# Side-chain replacements in a minibinder against bovine LDOC1

The target was protein LDOC1 from Bos taurus.

Target sequence: MVDELVLLLHALLMRHRALSIENSQLMEQLRLLVCERATLLRQVRPPSCPVPFPETFDGESSRLPEFIVQTASYMLVNENRFCNDAMKVAFLISLLTGEAEEWVVPYIEMDSPILGDYRAFLDKMKQCFGWDDDEEDEDEYEEDDY

Starting binder sequence: SDDDEAEEDALIIFIPIIAPLDRSIRKVKGADPRAIRRKIRIVDFFIRLVENNPDLSESVKRKLLRILEGQRAELERLLQ

Here is the predicted structure of the unmutated complex.
């Protein structure tokens, strides 16, 4: 029936108009949140740092030494921002992705003491990711070259 | 005015943590639900870190938690 098609079209147009209004409202909310986020980030963004921001670590063993050096260098130049071991460990955790992220979650869930001990946390990372040695035990440096 | 200075100092301490976290959350779009749930656990760790920090003013805590809880809510939407 033509009258039924006209009613259906009208209902679809009304729904389209309602969705368009909602979309406009959501876009305005997004704009406000982006502005607030930009303001907050500008307030907390530090001056340019002479040490580059560290790369993320995904658990690839060949990248662990570089990750440790990059993060240690960054924290040394910014030592007033990393005033205790818990903040240093939190910084490392924020840079973990992939397998490294999977690895750390159990320690977080059990509230492991290593979360408050930067050296212990690094030692555990070296133990879990730093021994990708295809050539076996070639130097026997398991004692204390840490 | 005191709030402004303390707020800036406290927020600066957390920038190195929040910025990488925000980047990693953007990368999990379309990821396995297990990966999204793991990221939620990481965000919850940082929420607790902020909540339990005695050196943060309530104003700074609210700002940091708004960011982190927004990130958490985004991850929850990805699960649905």

All structures and changes in binding described here were predicted, not measured.

## R23M

Replacing R23 with methionine in the binder's first helix left predicted binding essentially unchanged. The arginine had no stable partner, whereas the methionine lay against target V6. The binder also shifted, bringing its E8 to target R37 and its L11 to target L30 and V34. These additions gave no evident advantage, and the starting design remained the parent.

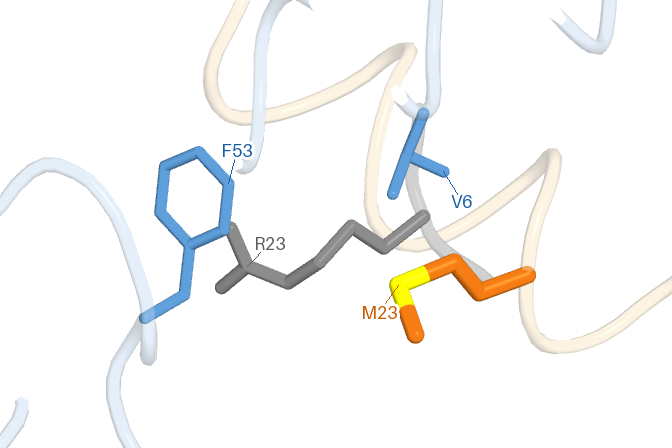
R23M with target V6 and F53, showing the old side chain in gray, the new one in orange and target residues in blue. Here and below, any dashes link polar atoms that lie close in one sampled model; the text counts only contacts that most of the models share.

## I12T

The design carrying I12T, in the first helix, was predicted to bind more tightly. Isoleucine had rested against target R81, which the smaller threonine only grazed. The binder moved, and its K39 stopped packing against target E101. A small polar group may have suited the surroundings of the charged R81, although the contacts offered no clear explanation. This design became the parent.

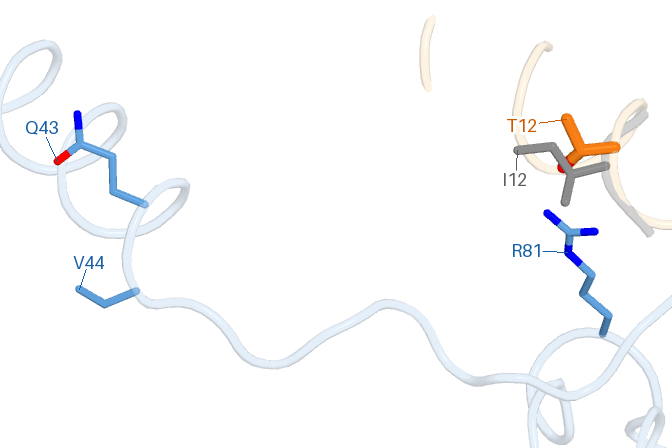
I12T with target Q43, V44 and R81.

## P20I, F46H and I67G

Together, P20I, F46H and I67G, one in each helix, were predicted to improve binding. Binder P20 had touched target F53, S94 and L95; isoleucine kept the last two and exchanged F53 for F91. Binder F46 had covered target A90, I93 and S94, while histidine retained S94 and hydrogen-bonded to the backbone of A90. Position 67 had no lasting contact in either form.

Elsewhere, binder I13 gained target M87 and binder L21 gained target S94, while binder P16 left F91. Isoleucine offers a branched nonpolar surface and restores the backbone NH that proline lacks, which may have helped, but no single replacement could be credited. All three were carried forward.

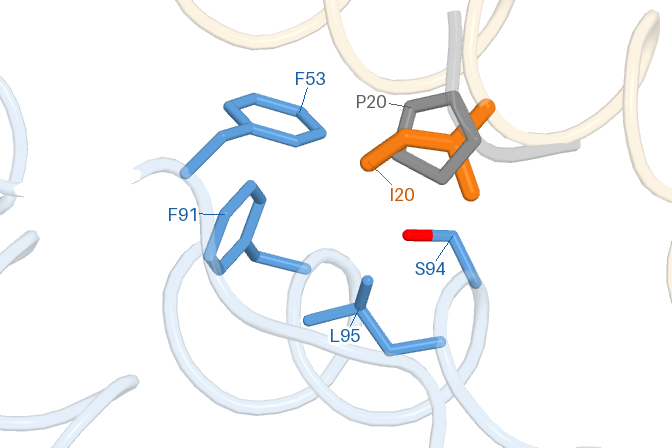
P20I with target F53, F91, S94 and L95, the old binder superimposed on the new pose.

## D9N and R23E

A slight predicted gain followed D9N and R23E in the first helix. Binder D9 had formed salt bridges with target R42 and R81. Asparagine gave these up, stayed against R81 and hydrogen-bonded to the backbone of target N80, a plausible role for an amide that can donate as well as accept. Position 23 engaged the target neither before nor after. The two contributions could not be separated, and both replacements entered the parent.

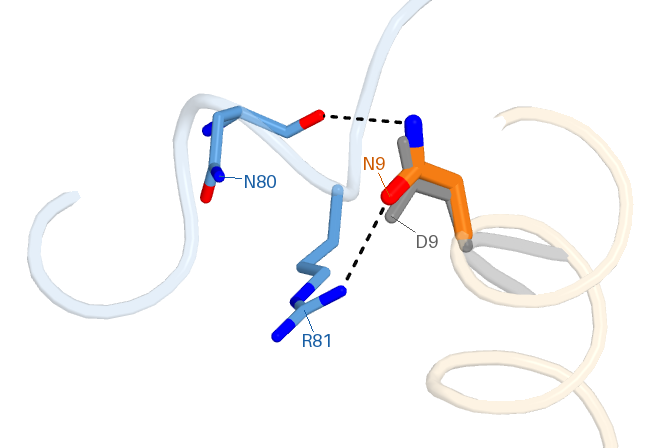
D9N with target N80 and R81, the old binder overlaid on the new pose.

## G67R

G67R, in the third helix, made no appreciable difference to predicted binding. Neither glycine nor arginine held a target residue, suggesting that this position mattered little to recognition. Binder L21 lost its contact with target S94, and binder R38 its salt bridge to target E101, without evident cost. The parent was retained.

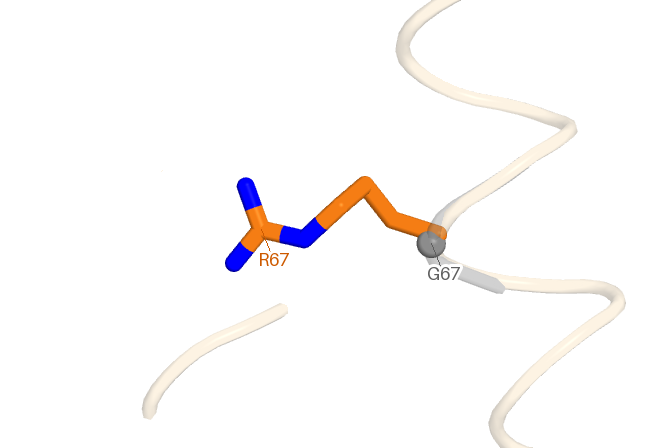
G67R, with no target residue near enough to be drawn.

## D4F, T12V and F14I

With D4F, T12V and F14I in its first helix, the design was predicted to bind about as well as the parent. Phenylalanine reached target L12, R15 and L19, where aspartate had been unengaged. Binder V12 kept target R81, and binder I14 kept target M87. However, the hydrogen bond from binder N9 disappeared, as did the contacts of binder I17 with target A90 and binder I20 with target S94. Gains and losses may have cancelled, and the replacements were not kept.

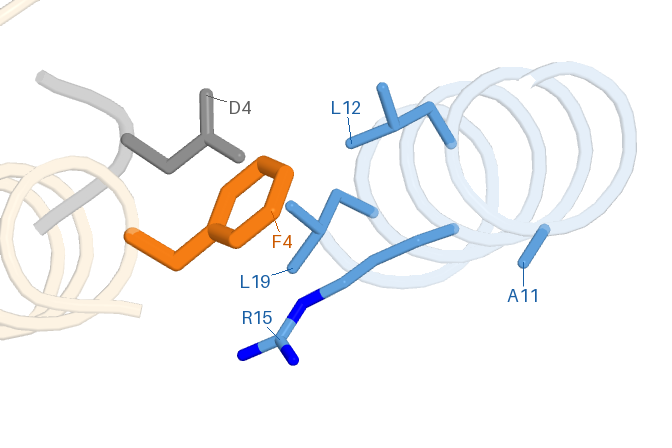
D4F with target A11, L12, R15 and L19.

## I15L and I20V

The first-helix pair I15L and I20V was predicted to impair binding. Leucine lost the contact that I15 had made with target M27. Valine, a carbon shorter than I20, touched target F53 and L95 instead of F91, S94 and L95. Binder N9 also parted from target N80 and R81, and binder I13 from target F82. Even conservative replacements thus appeared able to unsettle the helix, though either could have been responsible. The parent stood.

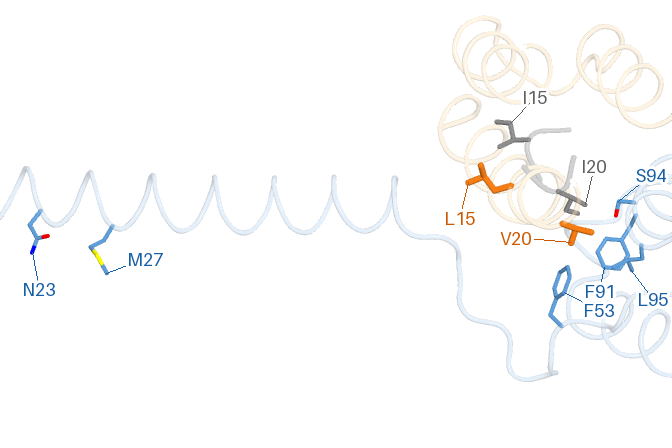
I20V and I15L with target N23, M27, F53, F91, S94 and L95.

## E8Q, N9A and V60N

Predicted binding held level with E8Q and N9A in the first helix and V60N in the third. Alanine stayed against target R81 but lacked the amide, and the bond to target N80 was lost. Binder Q8 and N60, at previously unengaged positions, both hydrogen-bonded to target Q43, the former through that residue's backbone. These bonds may have compensated, or the bond to N80 may have been worth little. None of the replacements was adopted.

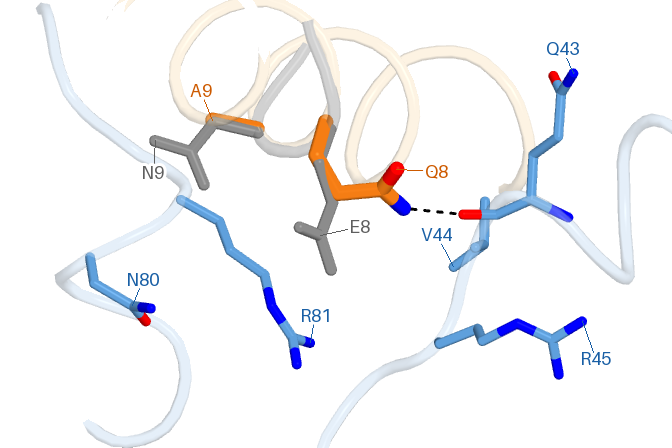
N9A and E8Q with target Q43, V44, R45, N80 and R81, the old binder superimposed on the new pose.

## S24Q and G67R

Combining S24Q in the first helix with G67R in the third gave neither a predicted gain nor a loss. Serine had only brushed target T97; the longer glutamine lay against it and hydrogen-bonded to the backbone of target S94. Binder R67 again found no partner, and binder L21 lost S94. An exposed hydrogen bond competes with water, which might explain the lack of benefit. The parent was unchanged.

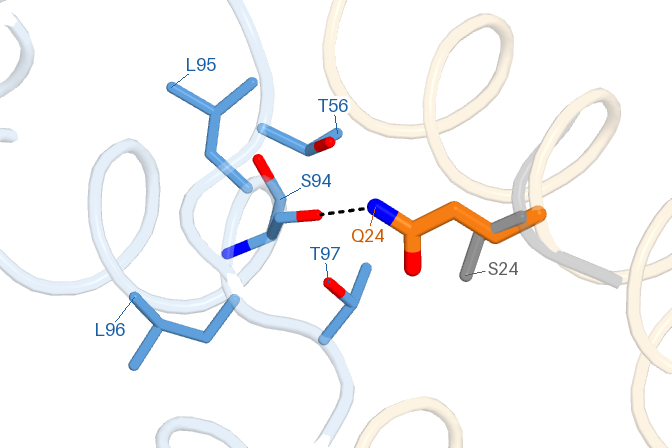
S24Q with target T56, S94, L95, L96 and T97.

## F14W and R38H

The design with F14W in the first helix and R38H in the second was predicted to bind much like the parent. Tryptophan met target M87 just as phenylalanine had. Histidine preserved the arginine's packing against target E101, E102 and V105, but not its salt bridge to E101. That bridge therefore seemed dispensable, although new contacts from binder I15 to target L40, L41 and V44 could have masked a cost. Neither replacement was retained.

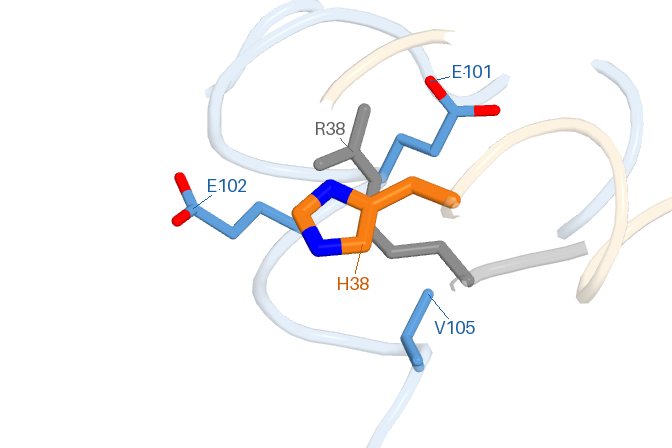
R38H with target E101, E102 and V105.

## H46F

Restoring phenylalanine in the second helix, through H46F alone, had little effect on predicted binding. In this parent the histidine touched only target S94, whereas phenylalanine also covered target A90 and I93. Meanwhile binder I17 lost A90, and binder I20 and L21 lost S94. The two rings seemed interchangeable here, which argued against histidine as the source of the earlier predicted gain. The parent kept H46.

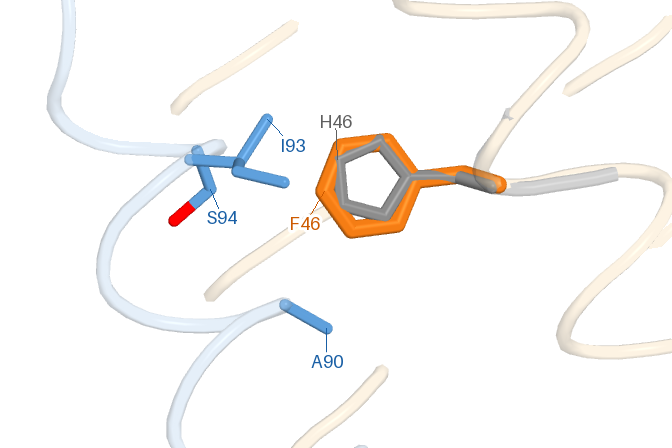
H46F with target A90, I93 and S94, the old binder overlaid on the new pose.

## L11S and R38K

A large predicted loss came with L11S in the first helix and R38K in the second. Binder L11 had had no regular partner, while S11 made a backbone hydrogen bond with target R81. Lysine kept target E102 and V105 but left E101, forming its salt bridge with E102 instead. Binder N9 came away from target N80 and R81, and binder I13 from target F82. Disturbance of that patch may have contributed, but the contacts did not account well for the size of the loss. The design was discarded.

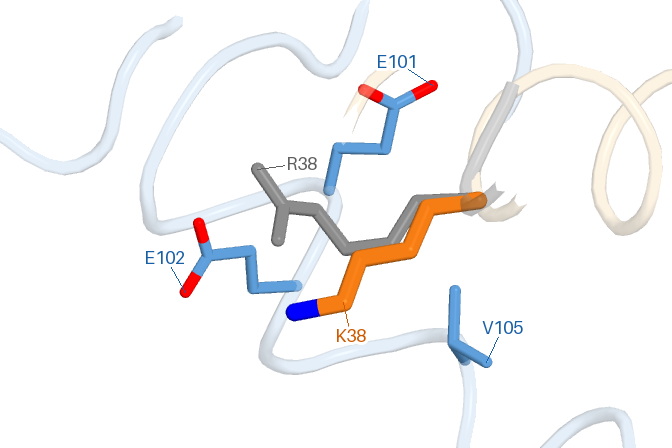
R38K with target E101, E102 and V105.

## D4A, I13L and H46F

D4A and I13L in the first helix, joined by H46F in the second, left predicted binding about where it was. Position 4 stayed unengaged. Leucine kept target F82 and M87 and traded R81 for F91, while binder F46 again spanned target A90, I93 and S94. Binder I17 lost A90 and F91, so nonpolar packing appeared to have been redistributed more than extended. The parent remained in place.

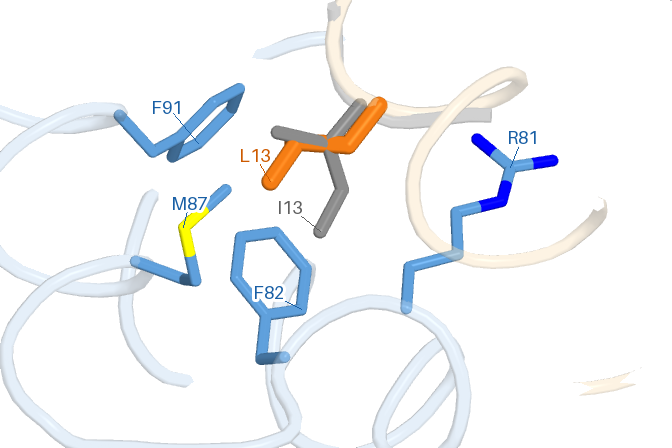
I13L with target R81, F82, M87 and F91, the old binder superimposed on the new pose.

## N9D and I20P

Returning two first-helix positions to their starting residues, with N9D and I20P, gave a design predicted to bind far more weakly. Aspartate held neither target N80 nor R81. Proline touched target F53 and L95 but gave up F91 and S94. The binder shifted, and its I13 lost target F82. The result agreed with the earlier designs that introduced N9 and I20, without showing which reversal mattered more. Both were rejected.

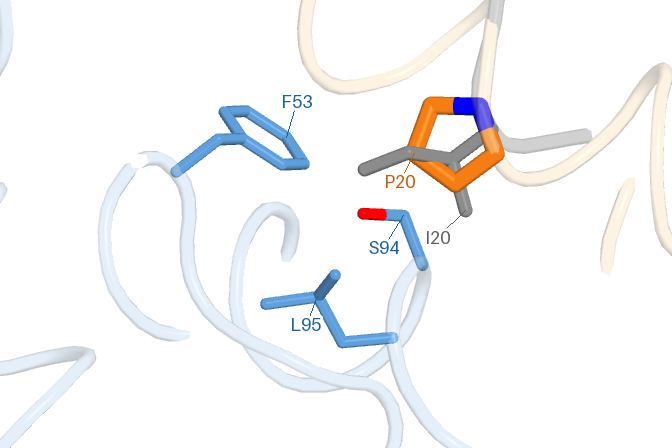
I20P with target F53, S94 and L95, the old binder overlaid on the new pose.

## T12E, L21H and F45I

T12E and L21H in the first helix, with F45I in the second, were predicted to impair binding severely. In the parent, T12 had contacted target R81, L21 target S94, and F45 target A90, I93 and I108. The new design could not be placed reliably on the target, so its contacts could not be interpreted. Removing the aromatic ring was one possible cause, as were the added charge and polarity in the first helix. The parent was kept.

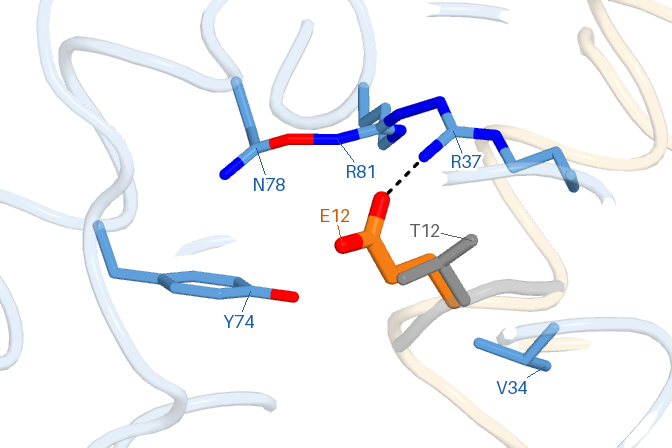
T12E with target V34, R37, Y74, N78 and R81, the old binder superimposed on the new pose.

## N9Q and F45V

The design bearing N9Q in the first helix and F45V in the second was predicted to bind much worse. Glutamine bonded to the backbone of target R81 instead of N80 and reached target M87. Valine still touched target A90 and I108 but no longer I93. As the binder shifted, its I17 lost A90 and its I20 lost target S94 and L95. Valine may have been too small to fill the ring's place, though the longer amide could also have displaced the binder. Neither replacement was carried forward.

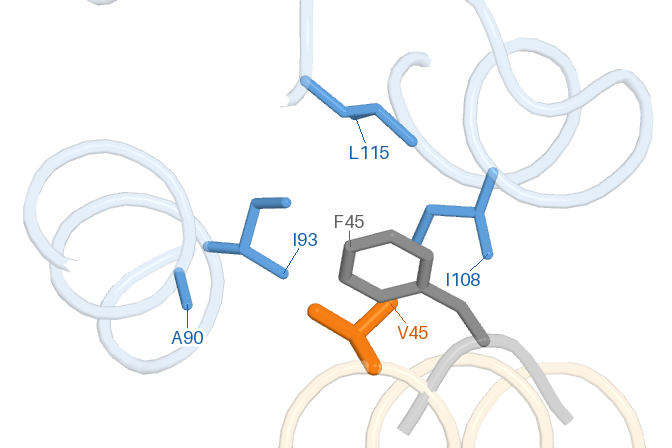
F45V with target A90, I93, I108 and L115.

## E8L, T12I and I13L

The first-helix replacements E8L, T12I and I13L produced a predicted loss. Position 8 remained without a partner. Binder I12 lay against target N80 instead of R81, and binder L13 kept target F82 and M87 but also left R81. In the shifted pose, binder N9 lost both N80 and R81. Withdrawal from R81 was a plausible cause, and the outcome was consistent with the earlier preference for threonine over isoleucine at position 12. The parent stayed.

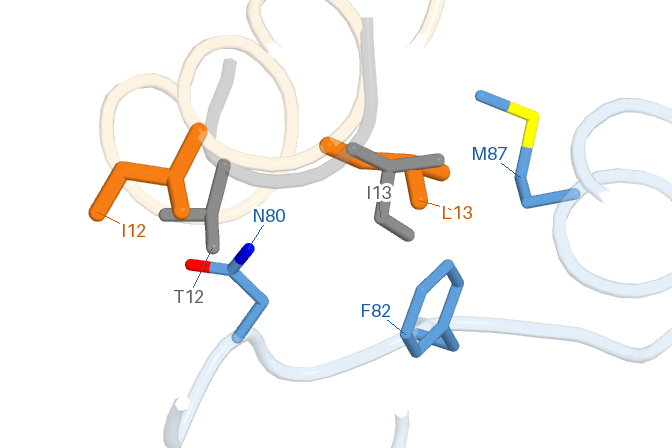
I13L and T12I with target N80, F82 and M87, the old binder overlaid on the new pose.

## D4Q

D4Q, near the start of the first helix, was predicted to leave binding much the same. Unlike the aspartate, glutamine touched target R15. Binder E8 formed a salt bridge with that arginine, and binder L11 and T12 met target H16 and N23, respectively. Against this, binder N9 lost its bond to target N80 and binder R38 left target V105. The new contacts brought no net benefit, and the replacement was not kept.

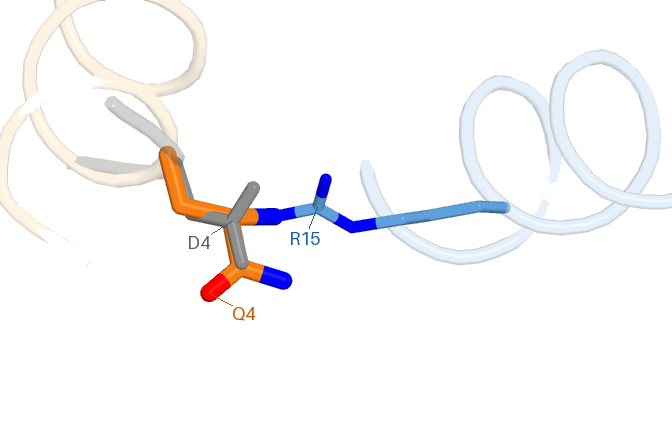
D4Q with target R15.

## The design carrying D9N, I12T, P20I, R23E, F46H and I67G

The best design overall was the parent established by D9N and R23E, which also carried I12T, P20I, F46H and I67G. It was predicted to bind far more tightly than the starting binder, and its interface was modelled with confidence.

Final binder sequence: SDDDEAEENALTIFIPIIAILDESIRKVKGADPRAIRRKIRIVDFHIRLVENNPDLSESVKRKLLRGLEGQRAELERLLQ

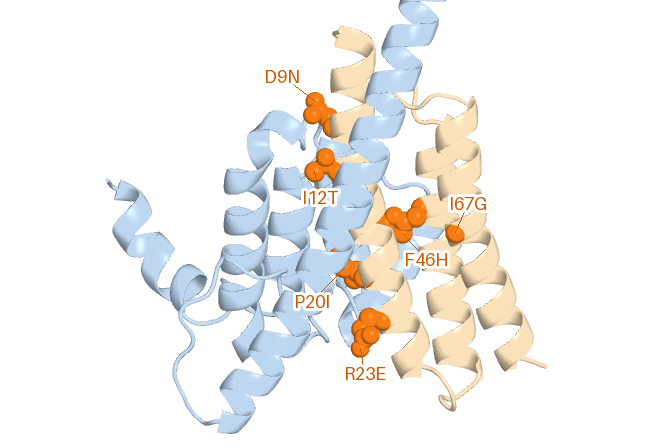
The whole final complex, with the target in pale blue, the binder in pale orange and side chains that differ from the start as orange spheres.

## What the predictions favored

The predictions favored two binder helices covering the largely nonpolar target surface around F82, M87, A90, F91, I93, S94 and L95. In the first helix, I13, F14, I17 and I20 supplied hydrophobic side chains. Position 14 accepted isoleucine or tryptophan in the combinations tried, whereas designs that exchanged I20 for valine or proline fared worse. In the second helix, I42 and F45 covered target I93, and both designs that replaced F45 with a smaller aliphatic residue suffered large predicted losses. Keeping I20 and F45 was thus the safer course, although neither position was varied alone.

At the edges, the predictions favored polar residues. Beside target N80 and R81, threonine outperformed isoleucine at binder position 12, the only gain traced to a single replacement, though valine was tolerated in combination. Binder position 9 did well with asparagine and accepted alanine, while aspartate and glutamine appeared in poorer designs. Binder R38, K39 and R41 supplied positive charge opposite target E101 and E109, although the R38 salt bridge could be lost without evident cost. Binder position 46 took histidine or phenylalanine alike.

The changes to avoid were those that shrank the central hydrophobic side chains or pulled the first helix away from target N80, R81 and F82. Extra contacts with the target's N-terminal region repeatedly appeared without improving predicted binding.